# Nanobody substitutions at a helical face of FlgN

An asparagine on a helix of Clostridium FlgN sat between two kinds of surface, with aliphatic side chains on one hand and acidic ones on the other. The starting design, a 117-residue nanobody, was modelled across this spot. All structures and binding effects described here were calculated, and none was measured.

Target sequence: MIKDLKSVLKQEINIVNNLLDLLEEQHSYLVNQEVFNLDSIISKIEVVGKALAKEETKRRTLLNDKTMSSLLLEFGEDTELEELYKGLLTLLENVKTQKDSNDLIIKQTLSYTNSMLNMLKPRKENNTYNVNGKFKK

Starting nanobody: QVQLQESGGGLVQPGGSLRLSCAASGSGFRVSYLGWYRQAPGKQREPVAISPFGDSTIYAEPVKGRFTISRDNAQNKVYLQMNSLKPEDTAVYYCWLRNVVGSSESWGQGTQVTVSS

Numbering runs sequentially along each chain and follows no antibody scheme. The asparagine was target N17. R30, in the nanobody's CDR1, hydrogen-bonded to its side chain and backbone, lay against target L20 and L91, and formed salt bridges with target D21 and E24. Its neighbour V31 packed on target I13 and N17. In CDR2, F53 covered target I13, G87 and L91, while S56 hydrogen-bonded to target E83. In CDR3, V101 rested on target N14.

Each variant carried substitutions in the nanobody and was compared with the incumbent, the best design up to that point.

## S103D

S103D gave a large predicted loss. S103, in CDR3, had made no steady contact with FlgN, yet with aspartate there the nanobody could not be placed with confidence. The contacts did not explain this.

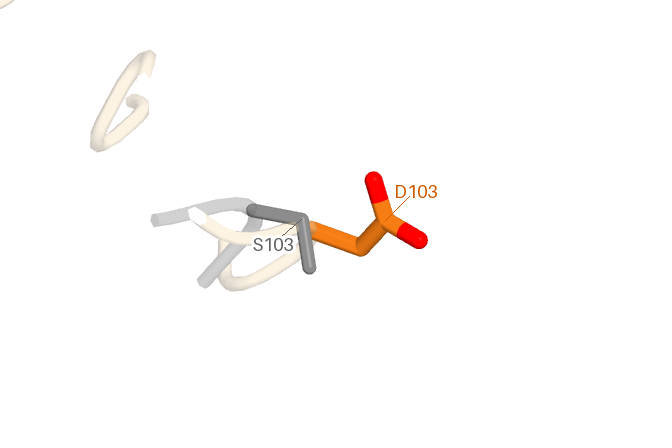
S103D laid onto the earlier pose, with no target residue near enough to draw; close-ups show the old side chain in gray, the new in orange and target residues in blue. Dashes in these pictures mark polar contacts in a single prediction; a bond that most other predictions lack is treated as absent in the text.

## F53D/D55E

The calculation strongly disfavored F53D/D55E, and no reliable complex emerged. Both positions lie in CDR2, where D55 had no lasting contact but F53 covered target I13, G87 and L91. Trading an aromatic ring for a short carboxylate on that nonpolar patch was the likelier cause, though the pair was not separated.

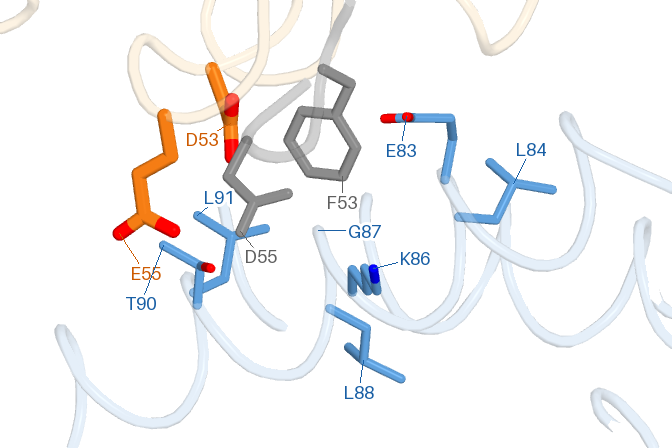
F53D/D55E laid onto the earlier pose, with target E83, L84, G87 and L91 among the residues drawn.

## R30Q/S56T

R30Q/S56T brought a large predicted loss and an uncertain binding mode. Glutamine can hydrogen-bond, but it lacks the charge with which R30 paired with target D21 and E24. Threonine kept the hydroxyl that S56 offered target E83 while adding a methyl group. Either change could have contributed.

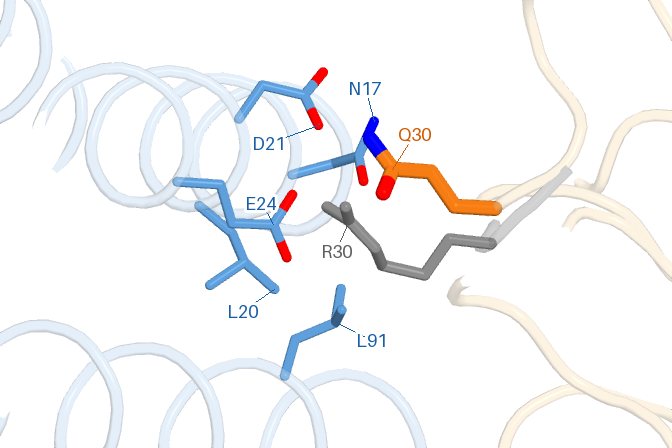
R30Q laid onto the earlier pose, beside target N17, L20, D21, E24 and L91.

## V31I

V31I left the prediction essentially unchanged. The slightly longer CDR1 side chain packed on target I13 and N17, as valine had, and elsewhere the hydrogen bond from S56 to target E83 disappeared. The starting design remained the incumbent.

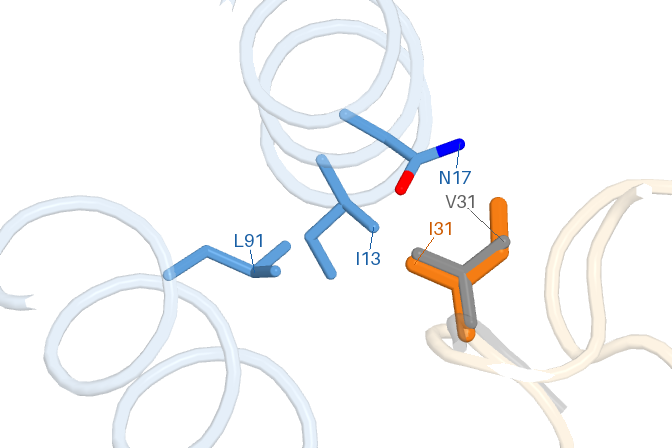
V31I with target I13, N17 and L91.

## R30G/V31R

R30G/V31R was heavily disfavored by the calculation, which found no dependable placement. Glycine removed the side chain that had engaged target N17, D21 and E24, and the new arginine replaced a compact residue packed on target I13. Shifting the positive charge along CDR1 apparently could not stand in for the original arrangement.

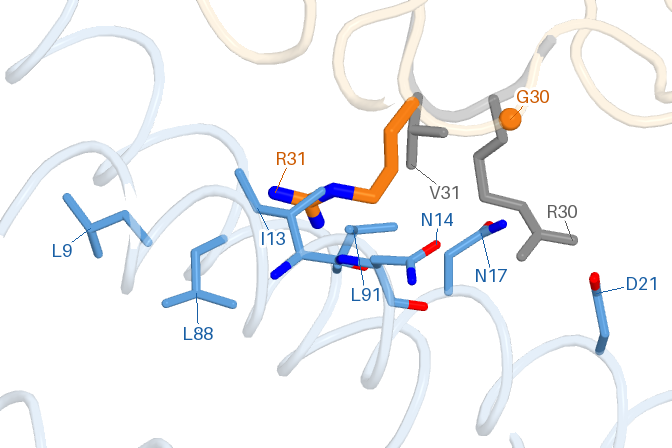
R30G/V31R laid onto the earlier pose, with target I13, N17, D21 and L91 among its neighbours.

## R30Q/Y33K

For R30Q/Y33K the result was a large predicted loss, with the docking left in doubt. Y33, also in CDR1, had only grazed target E80. A lysine might seem suited to that acidic neighbour, but it did not make up for a glutamine unable to form salt bridges with target D21 and E24.

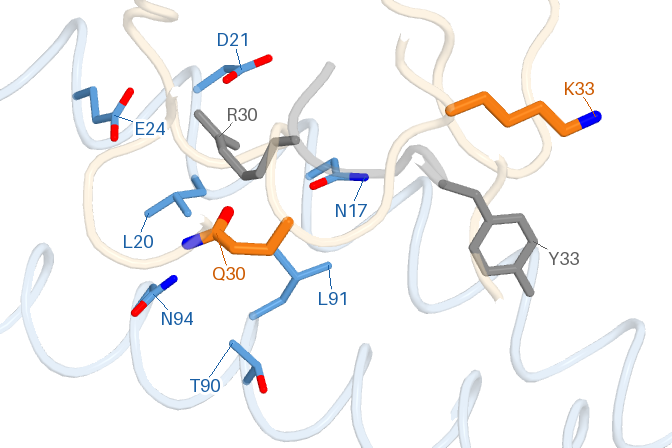
R30Q/Y33K, with target N17, L20, D21, E24 and L91 among the residues drawn.

## R30N/S56R

R30N/S56R fell far behind the incumbent in the calculation and yielded no trustworthy complex. Asparagine is neutral and much shorter than arginine, so it probably could not span from target N17 to D21 and E24. Arginine at 56 could in principle pair with target E83, the serine's former partner, but no such rescue appeared.

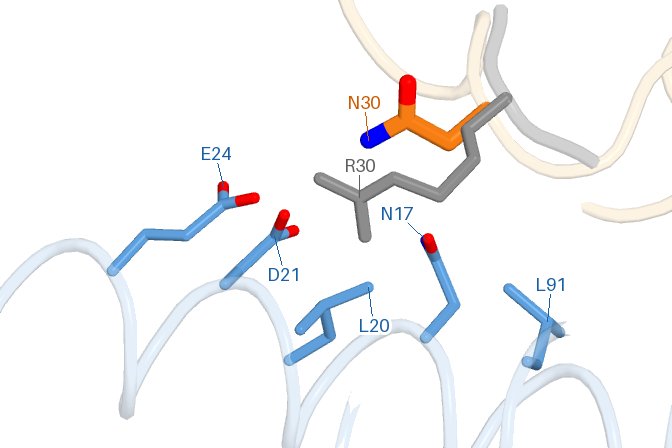
R30N laid onto the earlier pose, near target N17, L20, D21, E24 and L91.

## Y33N/S103D

Y33N/S103D produced a predicted gain and became the incumbent. Where Y33 had brushed target E80, N33 brushed target E83, and D103 made no steady contact. Elsewhere, V100 in CDR3 began packing on target L84, while S56 lost its hydrogen bond to target E83.

Since S103D alone had been strongly disfavored, Y33N made the difference in this background, although it was never tested by itself. The smaller side chain may have let CDR3 settle closer to the target.

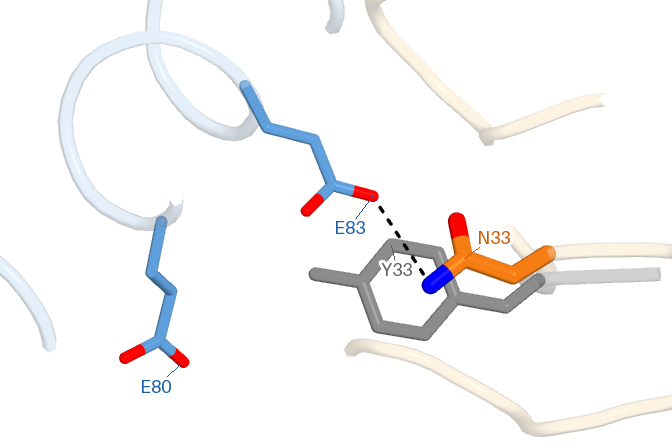
Y33N beside target E80 and E83.

## V100W

With V100W came a large predicted loss. V100 had been packing on target L84, and the tryptophan variant had no convincing binding mode. Both side chains are hydrophobic, which suggested that the indole was too bulky for the space.

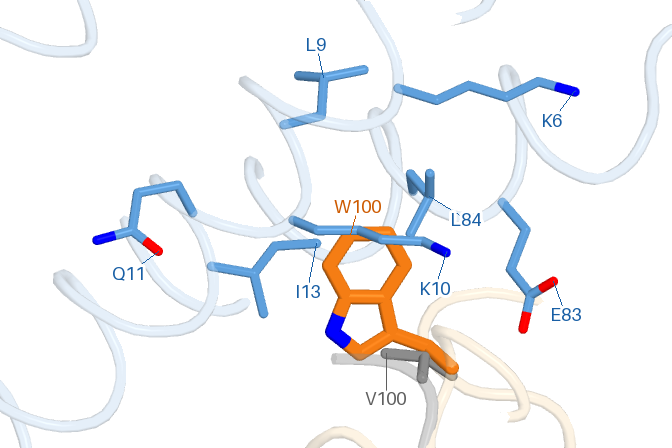
V100W laid onto the earlier pose, with target K10, I13, E83 and L84 among the surrounding residues.

## R30Y/D55E

The calculation went strongly against R30Y/D55E, leaving its position on FlgN unresolved. Tyrosine could plausibly lie on target L20 and L91 as R30 had, but offered no positive charge to target D21 and E24. D55 had made only glancing contact with target K86, and lengthening it to glutamate did not compensate.

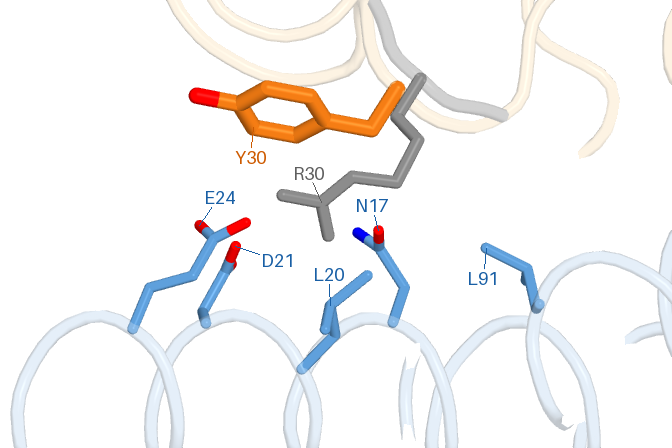
R30Y laid onto the earlier pose, next to target N17, L20, D21, E24 and L91.

## V31I/P52E

V31I/P52E showed a large predicted loss, and no pose could be trusted. Isoleucine at 31 had earlier kept the packing on target I13 and N17, so suspicion fell on P52E in CDR2. Proline had sat at the edge of contact with target E83, and a glutamate there would probably be repelled.

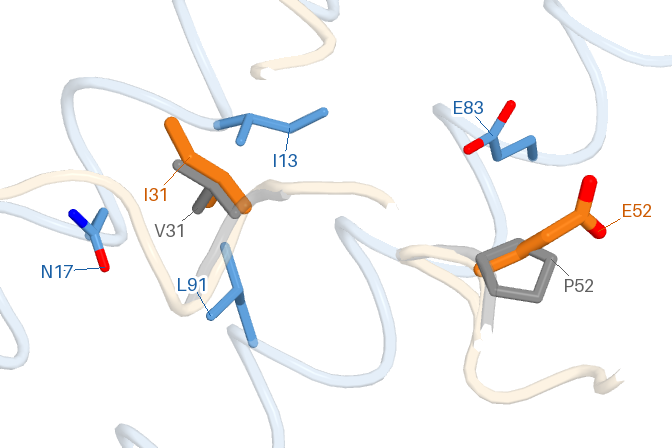
V31I/P52E laid onto the earlier pose, with target I13, N17, E83 and L91.

## P52Y

P52Y was favored by the calculation and was carried forward. Tyrosine packed on target E83, which proline had scarcely reached. The rest of CDR2 also engaged more fully: F53 extended its packing to target L84, the G54 backbone hydrogen-bonded to target E83, and S56 regained its bond to that glutamate.

A neutral ring can lie along a glutamate's methylene groups while leaving the carboxylate free for hydrogen bonds. Removing proline's backbone constraint may also have helped the loop adjust.

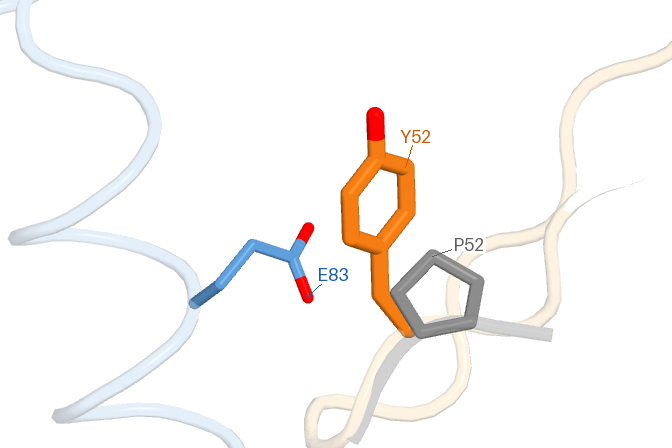
P52Y next to target E83.

## S104E

S104E made no appreciable predicted difference and was not kept. Neither serine nor glutamate at this CDR3 position had a steady contact with FlgN, consistent with a side chain lying outside the interface.

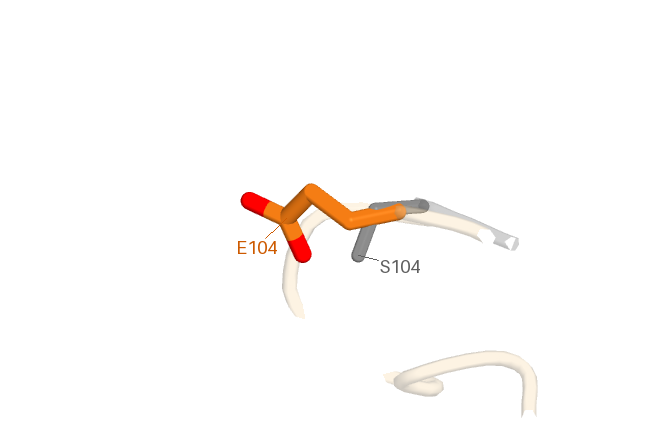
S104E, with no target residue close enough to be drawn.

## R30N/V101P

R30N/V101P was strongly disfavored, and the calculation could not settle on a complex. It gave up the arginine's salt bridges to target D21 and E24, along with a valine that by then packed on both target I13 and N14. Proline may also have distorted CDR3, but the two effects could not be told apart.

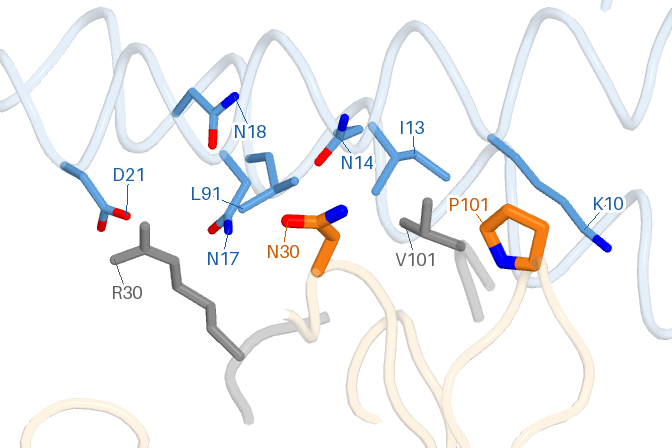
R30N/V101P laid onto the earlier pose, with target I13, N14, N17 and D21 among the residues drawn.

## V31I/D55G

V31I/D55G delivered a predicted gain and took over as the incumbent. I31 kept the contacts with target I13 and N17 and now reached target L91 as well. D55 had lightly touched target E83 and T90, whereas G55 only skimmed E83.

Better filling of the nonpolar patch, removal of an acid near target E83, or a more flexible CDR2 turn could each have helped. V31I alone had been neutral in the starting design, and D55G was never isolated, so neither could be given the credit.

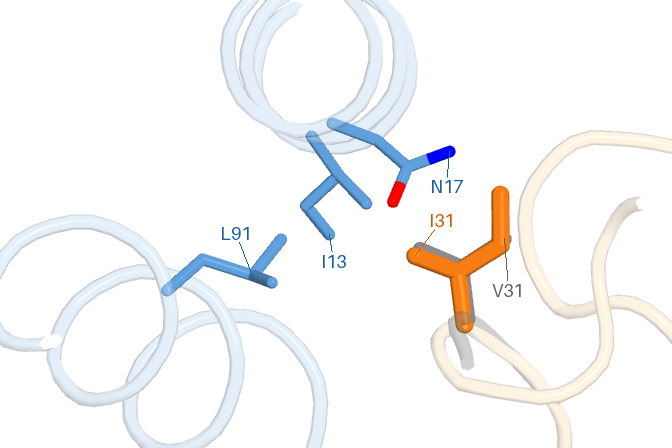
V31I alongside target I13, N17 and L91.

## V101F

V101F resulted in a large predicted loss. Valine had packed on target I13 and N14; phenylalanine kept N14 but exchanged I13 for target K10. The larger ring seemed unable to occupy the valine's place against the isoleucine, leaving it on a more polar part of the helix.

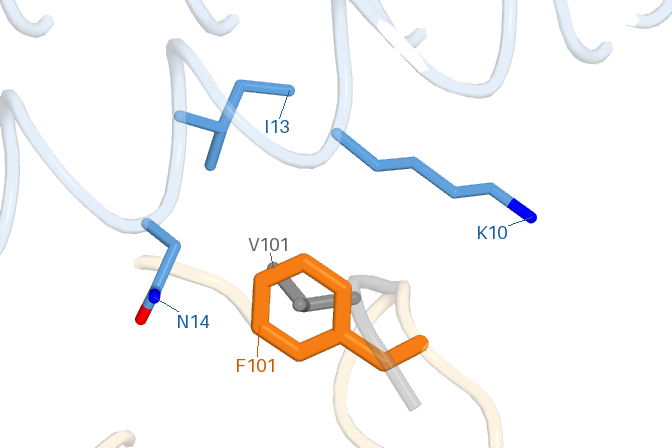
V101F with target K10, I13 and N14.

## F53L/V100W

The calculation ranked F53L/V100W far below the incumbent, with no credible placement. Leucine offered a smaller surface than the ring that had covered target I13, L84, G87 and L91. However, V100W alone had already unsettled an earlier design by replacing the valine on target L84, so this variant said little about leucine at 53.

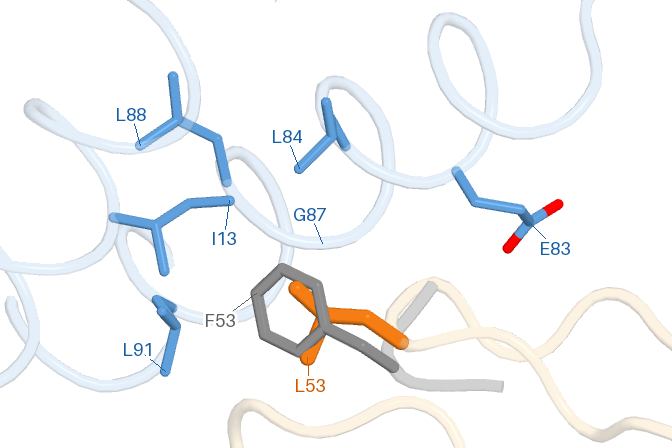
F53L with target I13, E83, L84, G87, L88 and L91.

## G54T/R98Y

G54T/R98Y gave a predicted loss. G54 had hydrogen-bonded to target E83 through its backbone; T54 packed on target E83 and K86 and directed its backbone bond to target T90. Position 98, in CDR3, had no steady contact as either residue.

N33 gained a hydrogen bond to target E83 and F53 packed on that glutamate, but Y52 lost its packing there and F53 left target L84 and L91. Nanobody D103 also came near the like charge of target E80. The interface appeared to have traded nonpolar packing for less useful contacts, though neither substitution was tested alone.

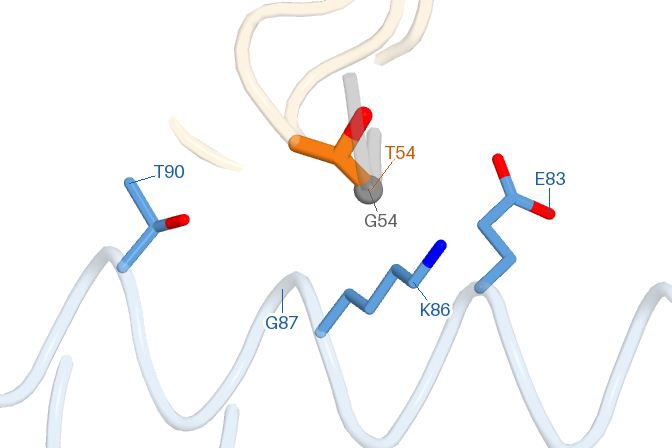
G54T beside target E83, K86, G87 and T90.

## The final design

The best design was the one obtained with V31I/D55G, carrying V31I/Y33N/P52Y/D55G/S103D in all. It showed a large predicted gain over the start, and its interface was modelled with confidence.

Final nanobody: QVQLQESGGGLVQPGGSLRLSCAASGSGFRISNLGWYRQAPGKQREPVAISYFGGSTIYAEPVKGRFTISRDNAQNKVYLQMNSLKPEDTAVYYCWLRNVVGDSESWGQGTQVTVSS

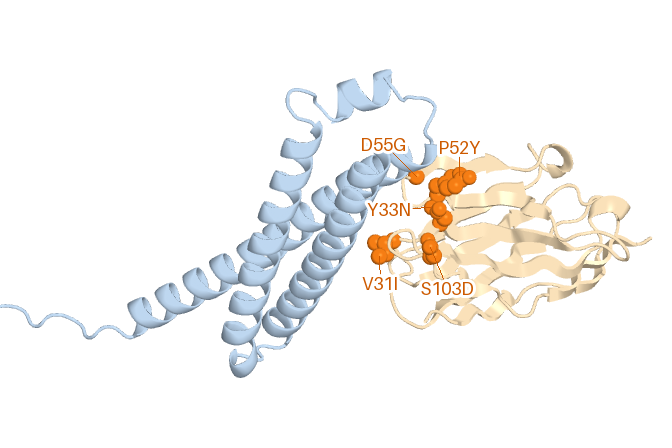
The whole final complex, with the target in pale blue, the binder in pale orange and side chains that differ from the start as orange spheres.

## What the predictions favored on FlgN

The predictions favored arginine at nanobody position 30, long enough to hydrogen-bond to target N17, lie on target L20 and L91, and pair with target D21 and E24. Every variant replacing it was strongly disfavored, although each carried a second substitution.

The nonpolar patch of target I13, L84, G87 and L91 was best served by F53, with a branched aliphatic residue at 31. In CDR3, compact valines at 100 and 101 suited target L84 and target I13 and N14, respectively; tryptophan at 100 and phenylalanine at 101 each brought a large predicted loss.

Around target E83, the calculation preferred neutral partners: tyrosine at 52 for packing, with the G54 backbone and S56 supplying hydrogen bonds. Small neutral residues at 33 and 55 accompanied predicted gains, but only in paired substitutions. The changes to avoid, on these predictions, were removing the charge at 30, crowding the CDR3 valines and, less certainly, placing acids at 52 or 53 or adding bulk at 54.